# A minibinder for gamma-glutamylcyclotransferase

The target was gamma-glutamylcyclotransferase from Alphaproteobacteria.

Target sequence: MRVPLYFAYGSNMDASAMAARCPRSRLIGRGRLAGYRTILMASGFVSVAPDRRMSVHGVLWDVAVGDVAALDRYEDVARGLYAKKNFAILREPVGSVHALTYVGGRPDLGAAPRGYFDGVIAAARAQALPGDYIDYLSGLPSIHQSGRRP

Starting binder sequence: MSKNLTKKEREEPKKESVVIVFNWIMLFLAGDNEKLLKLLEENKEKIENASYEELIELFKEFTEEAGIDKKLAEYLLEEFEEYIEEKKAM

Predicted structure:
């Protein structure tokens, strides 16, 4: 029995970043949150919104109890950037599990650093998420992109 | 006294982490369990101010009262207790 479980659909799909942040974490595999779509908040960070036609794809992590506080701090839960929700996540190739997921709270809080969303797409490719889902991500409006002026 | 950190000032970051872990585990166990979610909401201030021993007691009380699977609750309680012991030793 390997708990607790965490579903990552943003920057924490990047295995190197996750290993640095939560060194005792283990990648379980790919999963999806049915009935939601991935969105960009005004801040430029990712979140999810209900959409019966779509799924959010990502990966499940087994996160050691000792790494949970660092994960919460990264998601800036204390300031309300993200809040935790428990979702049923569909696993590959079959089954479902409950996992905690970070859902955006205040959409105007913070600003995603330059290259953040490109990193999310790169992590999605590295995790071999479905091609049509990656196409969807690539088509999200870039108006939330934050960056420095030339 | 004003020149040295009090016990509270040394212990507050460690306790904050223990409360974070407590709440993470409770939310994981709850899922859509309305009774556990209500217990957490009603006792938010008590949880934030609880001693380590009180958090262990709350863990047991909430999981029993909400009818959480006993084997799962006992497993995670052991993990939580080990985390607390690690923080006490630091």
């Amino acid at each position: 029995m390997r708990v607790p479980l965490y579903f990552a659909y943003g920057s924490n799909m990047d295995a190197s970043a996750m290993a640095a942040r939560c060194p005792r974490s283990r990648l379980i595999g790919r999963g999806r949150l049915a009935g939601y779509r991935t969105i960009l908040m005004a801040s430029g960070f990712v979140s999810v919104a209900p959409d019966r036609r779509m799924s959010v794809h990502g990966v499940l992590w087994d996160v050691a109890v000792g790494d949970v506080a660092a994960l919460d701090r990264y998601e800036d839960v204390a300031r309300g950037l993200y809040a935790k929700k428990n979702f049923a996540i569909l696993r590959e190739p079959v089954g479902s599990v409950h996992a905690l997921t970070y859902v955006g709270g205040r959409p105007d809080l913070g600003a995603a650093p330059r290259g953040y969303f490109d990193g999310v797409i790169a992590a999605a490719r590295a995790q071999a998420l479905p091609g049509d889902y990656i196409d969807y991500l690539s088509g999200l409006p870039s108006i939330h992109q934050s960056g420095r002026r030339p | 006294m004003s020149k040295n950190l009090t016990k509270k000032e040394r212990e507050e970051p460690k306790k904050e982490s223990v409360v974070i872990v407590f709440n993470w585990i409770m939310l994981f166990l709850a899922g859509d369990n309305e009774k556990l979610l209500k217990l957490l909401e009603e006792n938010k201030e008590k949880i934030e101010n609880a001693s380590y021993e009180e958090l262990i007691e709350l863990f047991k009380e909430f999981t029993e009262e909400a009818g959480i699977d006993k084997k799962l609750a006992e497993y995670l309680l052991e993990e939580f207790e080990e985390y607390i012991e690690e923080k006490k030793a630091m």

All structures and binding effects described here were computed, not measured.

## Helix 1 and its surroundings

For the binder changes Ile25Leu + Leu27Phe, the model predicted improved binding. In helix 1, Ile25 had rested against target Val65; leucine, which branches farther from the backbone, also reached target Pro4. Phe27 kept Leu27's contact with target Lys84 but lost target Leu100 and a backbone hydrogen bond to target Asn86. Binder Trp24 also lost its hydrogen bond to target Asp72, and binder Phe28 left target Leu100. The new packing may have outweighed these losses, although the changes were not separated. This mutant became the current lead.

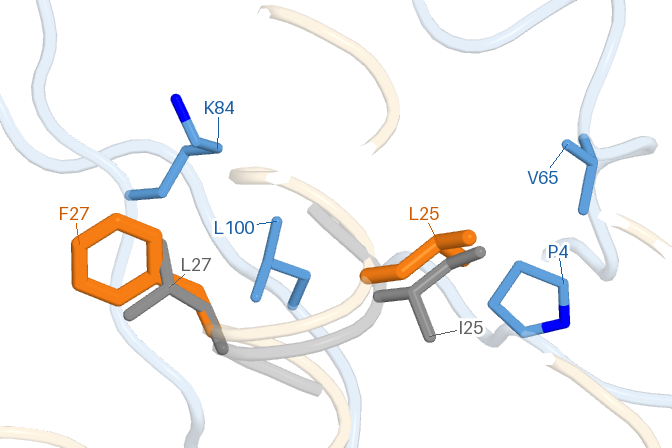
Ile25Leu + Leu27Phe, with old side chains in gray, new ones in orange, and target Pro4, Val65, Lys84 and Leu100 in blue. Throughout, dashed lines are the polar contacts of just the one model drawn; the description keeps to bonds found in a majority of the models.

Against the current lead, Leu25Gln was far weaker in predicted binding. Leu25 had covered target Pro4 and Val65, and the mutant could not be placed reliably. These nonpolar side chains probably offered a polar amide nothing in return for the water it would shed.

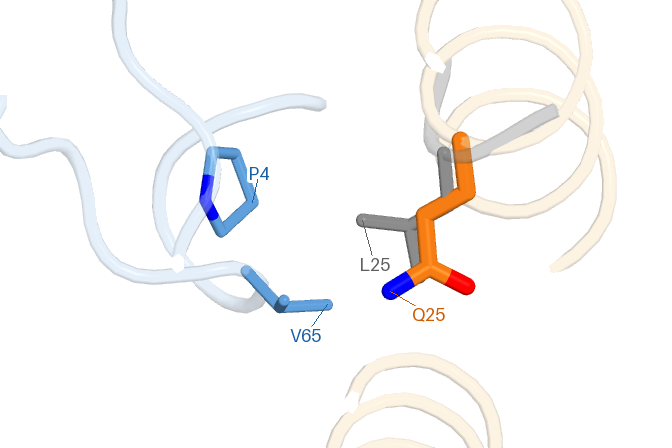
Leu25Gln beside target Pro4 and Val65.

The Gly31Thr + Tyr75Phe mutant was dropped, with far worse computed binding. Gly31, in a binder loop, had grazed target Asn86, while Tyr75 in helix 4 lay against target Val3. Threonine restricts the backbone and phenylalanine lacks tyrosine's hydroxyl, but no dependable complex emerged to show which mattered.

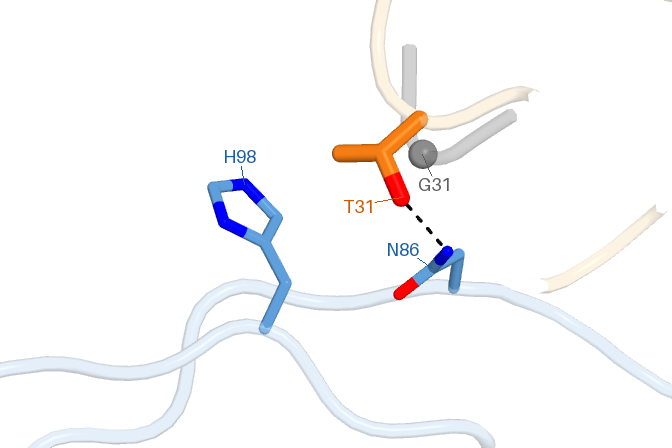
Gly31Thr near target Asn86 and His98.

With Trp24Ile + Tyr83Met, the target was expected to be held far more weakly. Trp24 had nestled among target Pro4, Tyr6, Val68, Asp72, Lys84 and Leu100 and hydrogen-bonded to target Tyr102. Tyr83, in helix 4, had covered target Val65 and Gly66. The mutant's placement was uncertain. Isoleucine seemed unlikely to fill the space of an indole ring, though either change could have contributed.

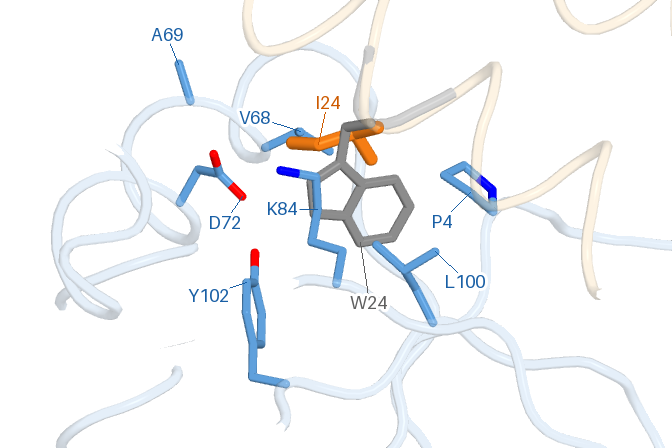
Trp24Ile, laid onto the earlier pose, among target Pro4, Val68, Asp72, Lys84, Leu100 and Tyr102.

## The target's Val3 patch and Arg73 edge

Binding was modelled for Phe28Trp + Glu64Lys, which hurt it. Phe28, in helix 1, had contacted target Val3, Pro4 and Leu5. Tryptophan traded target Leu5 for Leu100 and added a hydrogen bond to the backbone of target His98, but binder Tyr75 and Leu76 both lost target Val3. The larger ring may have disturbed their fit. Position 64, in helix 3, made no lasting target contact in either form.

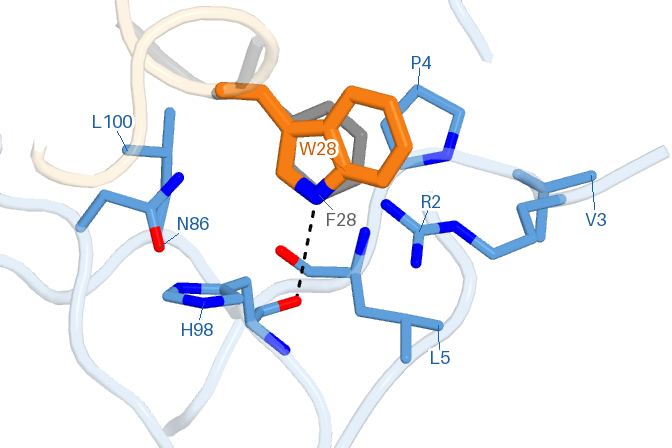
Phe28Trp among target Val3, Pro4, Leu5, Asn86, His98 and Leu100.

The prediction for Ile20Val + Phe28Trp was greatly impaired binding. Val20 kept isoleucine's contacts from helix 1 to target Ala69 and Asp72, and Trp28 again exchanged target Leu5 for Leu100. Binder Leu76 slid from target Val3 to Pro4, binder Leu25 lost that proline, and binder Ser17 lost its hydrogen bond to target Arg73. Both Trp28 mutants thus disturbed neighbouring contacts, suggesting crowding, though neither isolated it.

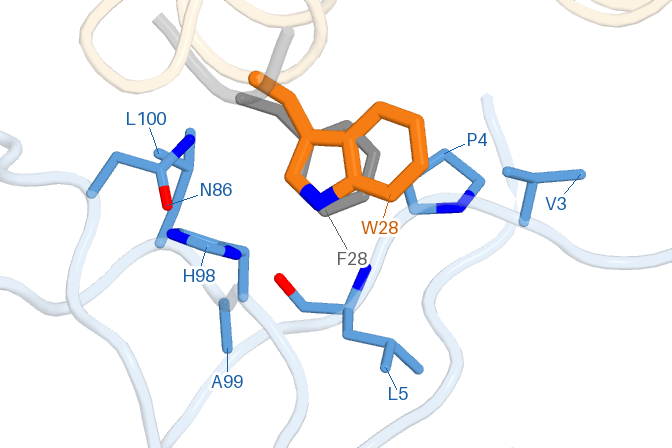
Phe28Trp with target Val3, Pro4, Leu5, Asn86 and Leu100.

Glu16Leu was about equivalent to the current lead in computed binding and was not kept. Neither side chain at this helix 1 position touched the target consistently, which probably explained why removing a charge mattered so little.

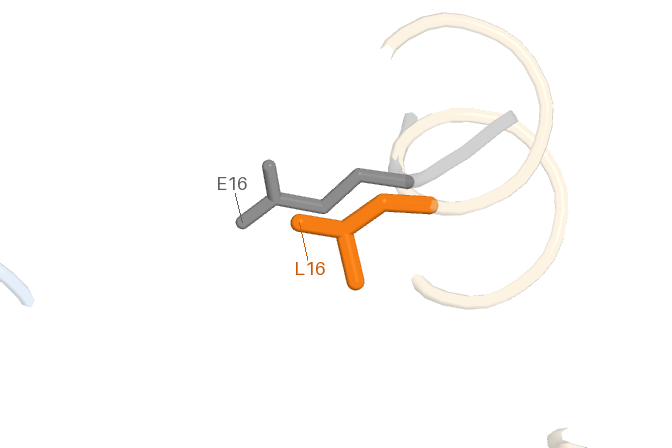
Glu16Leu, with no target residue near enough to draw.

## Around target Val65, Val68 and His98

The Ser17Gly + Leu25Tyr mutant was predicted to bind far worse and was discarded. Gly17 lost serine's hydrogen bond to target Arg73, and Tyr25 kept target Pro4 but not Val65. The binder shifted: despite some new contacts, its Val21 left target Val68, its Phe28 left target Val3, and its Trp24 no longer bonded to target Tyr102. Tyrosine may have been too bulky, and glycine may have loosened helix 1.

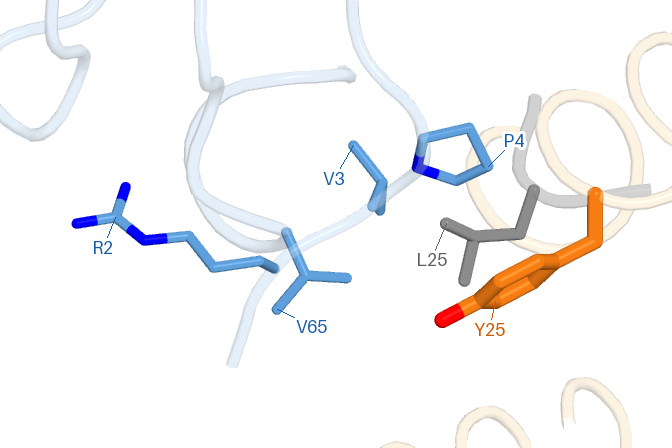
Leu25Tyr near target Arg2, Val3, Pro4 and Val65.

Had Val21Ile + Leu25Phe been adopted, the predicted hold on the target would have been far weaker. Val21 had met target Val68, one helical turn from where Leu25 met target Pro4 and Val65. Enlarging both may have overfilled a snug surface, but the model found no trustworthy arrangement to confirm this.

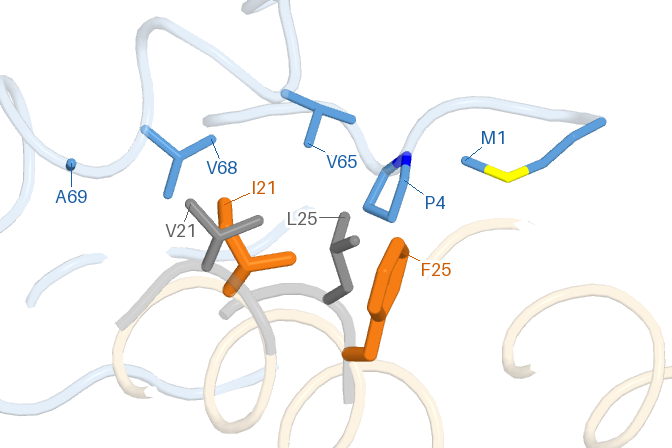
Val21Ile + Leu25Phe facing target Pro4, Val65, Val68 and Ala69.

Binding was computed for Val21Thr + Gly31Ala, which helped it. Threonine, close to valine in size and shape, kept target Val68 and added Val65. In the loop, alanine's methyl group settled against target His98, whereas glycine had only brushed target Asn86. Binder Phe27 and Phe28 both gained target Leu100, and the backbone bond from position 27 to target Asn86 returned. These small changes apparently seated the helix better, and both joined the current lead.

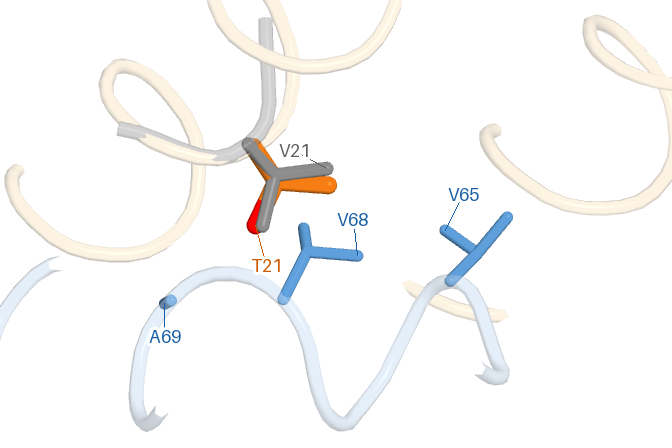
Val21Thr beside target Val65, Val68 and Ala69.

For Glu16Asp + Ala31Tyr, the model reported severely impaired binding. Asp16 lost glutamate's faint contact with target Arg73. Tyr31 lay against target Arg2 instead of His98, the binder moved, and its Ser17 lost the bond to target Arg73. Since position 16 had tolerated leucine, the large ring at 31 was the likelier cause.

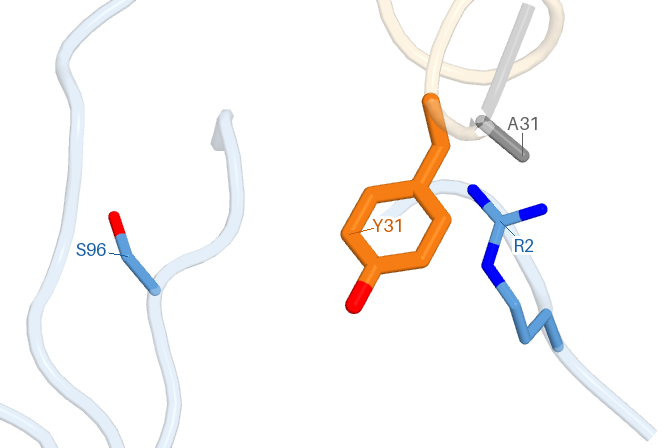
Ala31Tyr near target Arg2 and Ser96, with the old binder laid onto the new pose.

## The strands bearing target Lys84, Asn86 and Leu100

Compared with the current lead, Glu16Ile + Phe28Met gave far weaker modelled binding. Ile16 made no stable contact. Met28 touched target Arg2, Val3 and Pro4 but gave up target Leu5, Leu100 and the backbone bond to Asn86. As the binder shifted, its Ile20 left target Ala69 and Asp72, and its Ser17 bonded to target Asp72 and Lys84 instead of Arg73. A flexible chain may have anchored the helix less well than a flat ring.

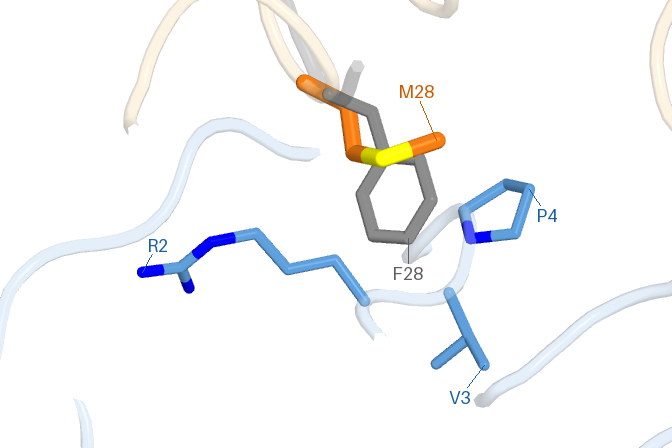
Phe28Met by target Arg2, Val3 and Pro4, with the old binder laid onto the new pose.

The Phe27Trp + Leu76Thr mutant was rejected for far worse predicted binding. Phe27 had lain on target Lys84 and Leu100, and Leu76 in helix 4 on target Val3. No binding mode was reliable, so excess bulk at 27 and lost hydrophobic surface at 76 both remained plausible causes.

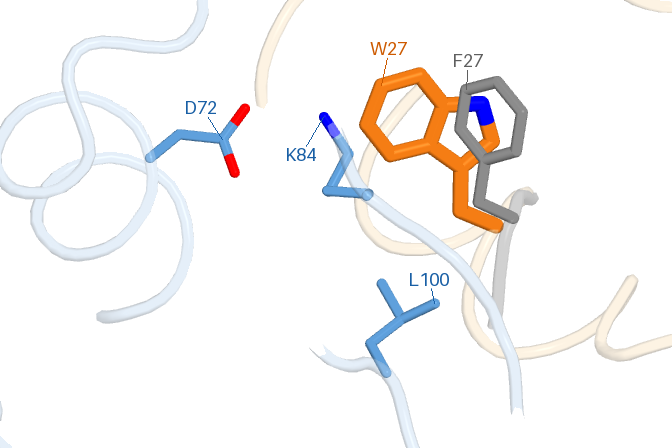
Phe27Trp, laid onto the earlier pose, near target Asp72, Lys84 and Leu100.

Adopting Trp24Phe + Phe28Trp was expected to loosen the hold on the target greatly. In the current lead, Trp24 hydrogen-bonded to target Asp72 and Tyr102. Phenylalanine, smaller and without a ring NH, lost both bonds and the contact with target Tyr6. Trp28 bonded to the backbone of target His98 but lost target Val3 and Leu5, and binder Thr21 left target Val68. The two aromatic sites did not appear interchangeable.

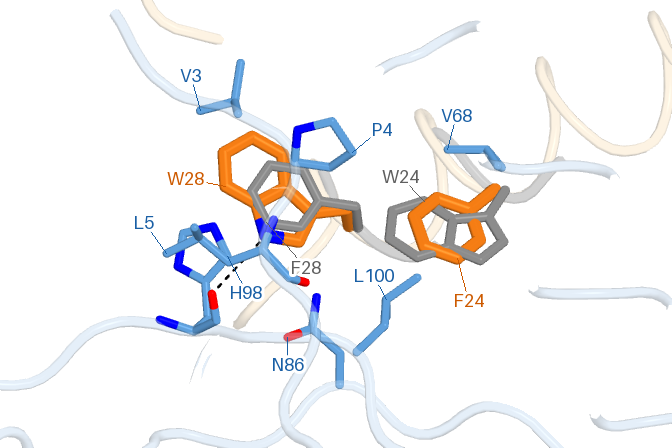
Trp24Phe + Phe28Trp among target Val3, Pro4, Leu5, Val68, His98 and Leu100.

Binding was calculated for Phe27Leu, which helped it, so the starting leucine returned in the current lead. Both residues touched target Lys84 and Leu100 and made the backbone bond to target Asn86, so the contacts did not explain the gain. The result hinted that Ile25Leu had driven the first improvement, although the surrounding sequence had since changed.

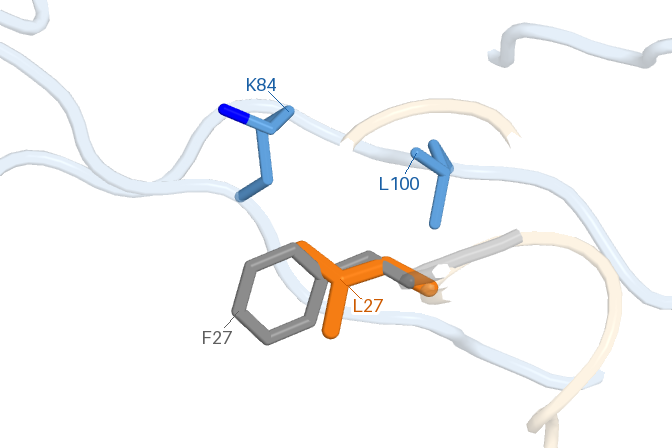
Phe27Leu against target Lys84 and Leu100.

## Helix 4 and its neighbours

The model indicated impaired binding for Leu72Phe + Glu79Arg, both in helix 4. Leu72 had sat against target Val3, which phenylalanine only skimmed. Position 79 kept its contact with target Val65 despite the reversed charge. A poorly fitting ring was one possible cause, but the charge could not be excluded.

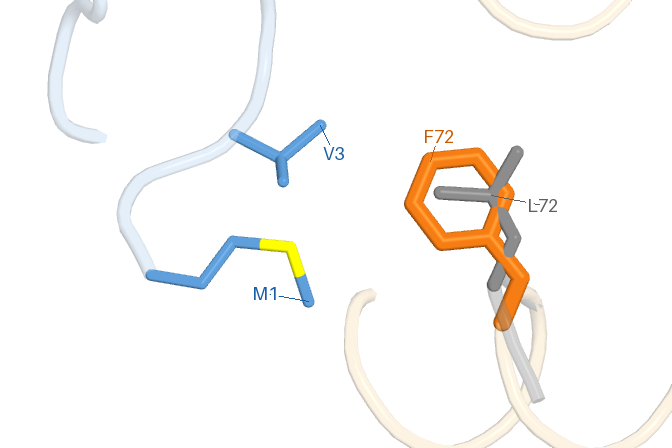
Leu72Phe beside target Met1 and Val3.

Relative to the current lead, Phe28Gly + Lys71Arg was computed to be far weaker. Gly28 retained the backbone bond to target Asn86 but lost target Val3, Pro4, Leu5 and Leu100. Nearby binder leucines rearranged, with Leu29 and Leu76 replacing Leu25 on target Pro4. Position 71 only grazed target Met1 before and after, so the missing ring probably mattered most.

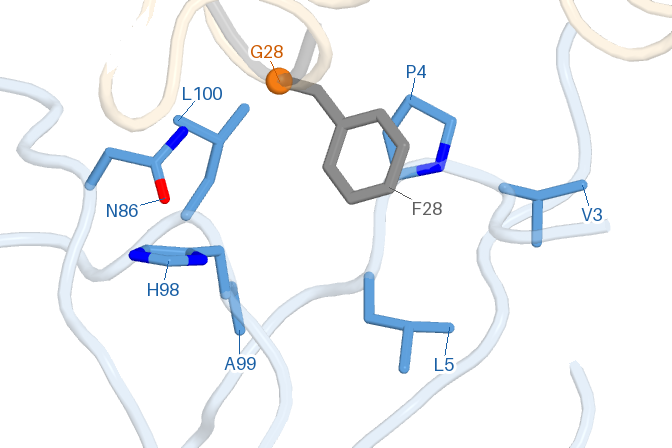
Phe28Gly among target Val3, Pro4, Leu5, Asn86 and Leu100.

The Ser17Gln + Leu76Ala mutant was set aside because its modelled binding was worse. In this lead, Ser17 made only glancing contact with target Ala69 and Arg73, as did glutamine. Ala76 no longer reached target Val3, suggesting that leucine's length had been useful.

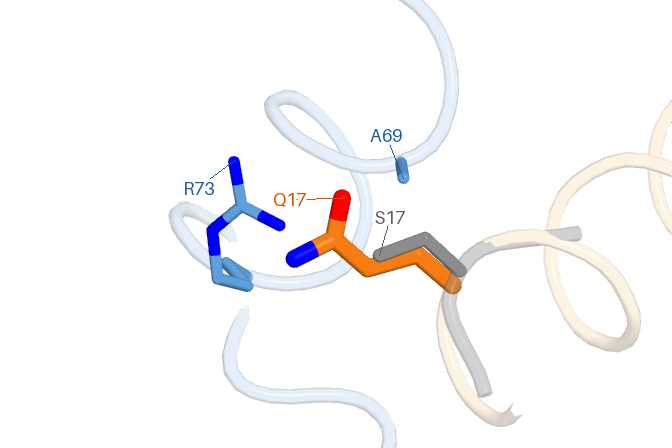
Ser17Gln near target Ala69 and Arg73.

With Tyr83Arg, the target was predicted to be held far more weakly. Tyr83 had covered target Val65 and Gly66, and the mutant had no convincing bound position. Glycine leaves the backbone exposed, a surface that probably suited a flat ring better than a flexible, charged chain.

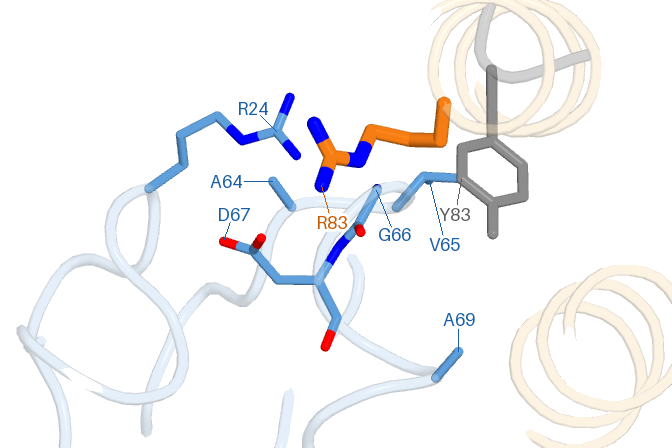
Tyr83Arg, laid onto the earlier pose, near target Arg24, Val65, Gly66 and Asp67.

## The whole interface

The best design carried Val21Thr + Ile25Leu + Gly31Ala. Its predicted binding was far better than the starting binder's, and its interface was modelled with confidence.

Final binder sequence: MSKNLTKKEREEPKKESVVITFNWLMLFLAADNEKLLKLLEENKEKIENASYEELIELFKEFTEEAGIDKKLAEYLLEEFEEYIEEKKAM

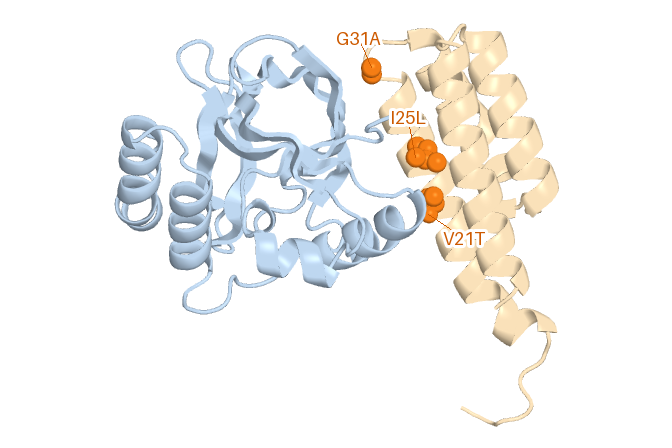
The final complex, with the target in pale blue, the binder in pale orange, and the side chains of Val21Thr + Ile25Leu + Gly31Ala as orange spheres.

The predictions favored two aromatic anchors on binder helix 1: tryptophan at 24, packing broadly and hydrogen-bonding to target Asp72 and Tyr102, and phenylalanine at 28, spanning target Val3, Pro4, Leu5 and Leu100. Around them, they favored modest side chains: leucine at 25 and 27, and threonine at 21 paired with alanine at 31, while Ile20 stayed on target Ala69 and Asp72. On helix 4, they favored keeping Leu72, Tyr75 and Leu76 around target Val3, and Tyr83 over target Val65 and Gly66.

Single changes argued against glutamine at binder position 25, arginine at 83 and, less strongly, phenylalanine at 27. Paired changes argued, with less certainty about the cause, against replacing either anchor, shortening Leu76, or placing large rings at 25, 31 or 72.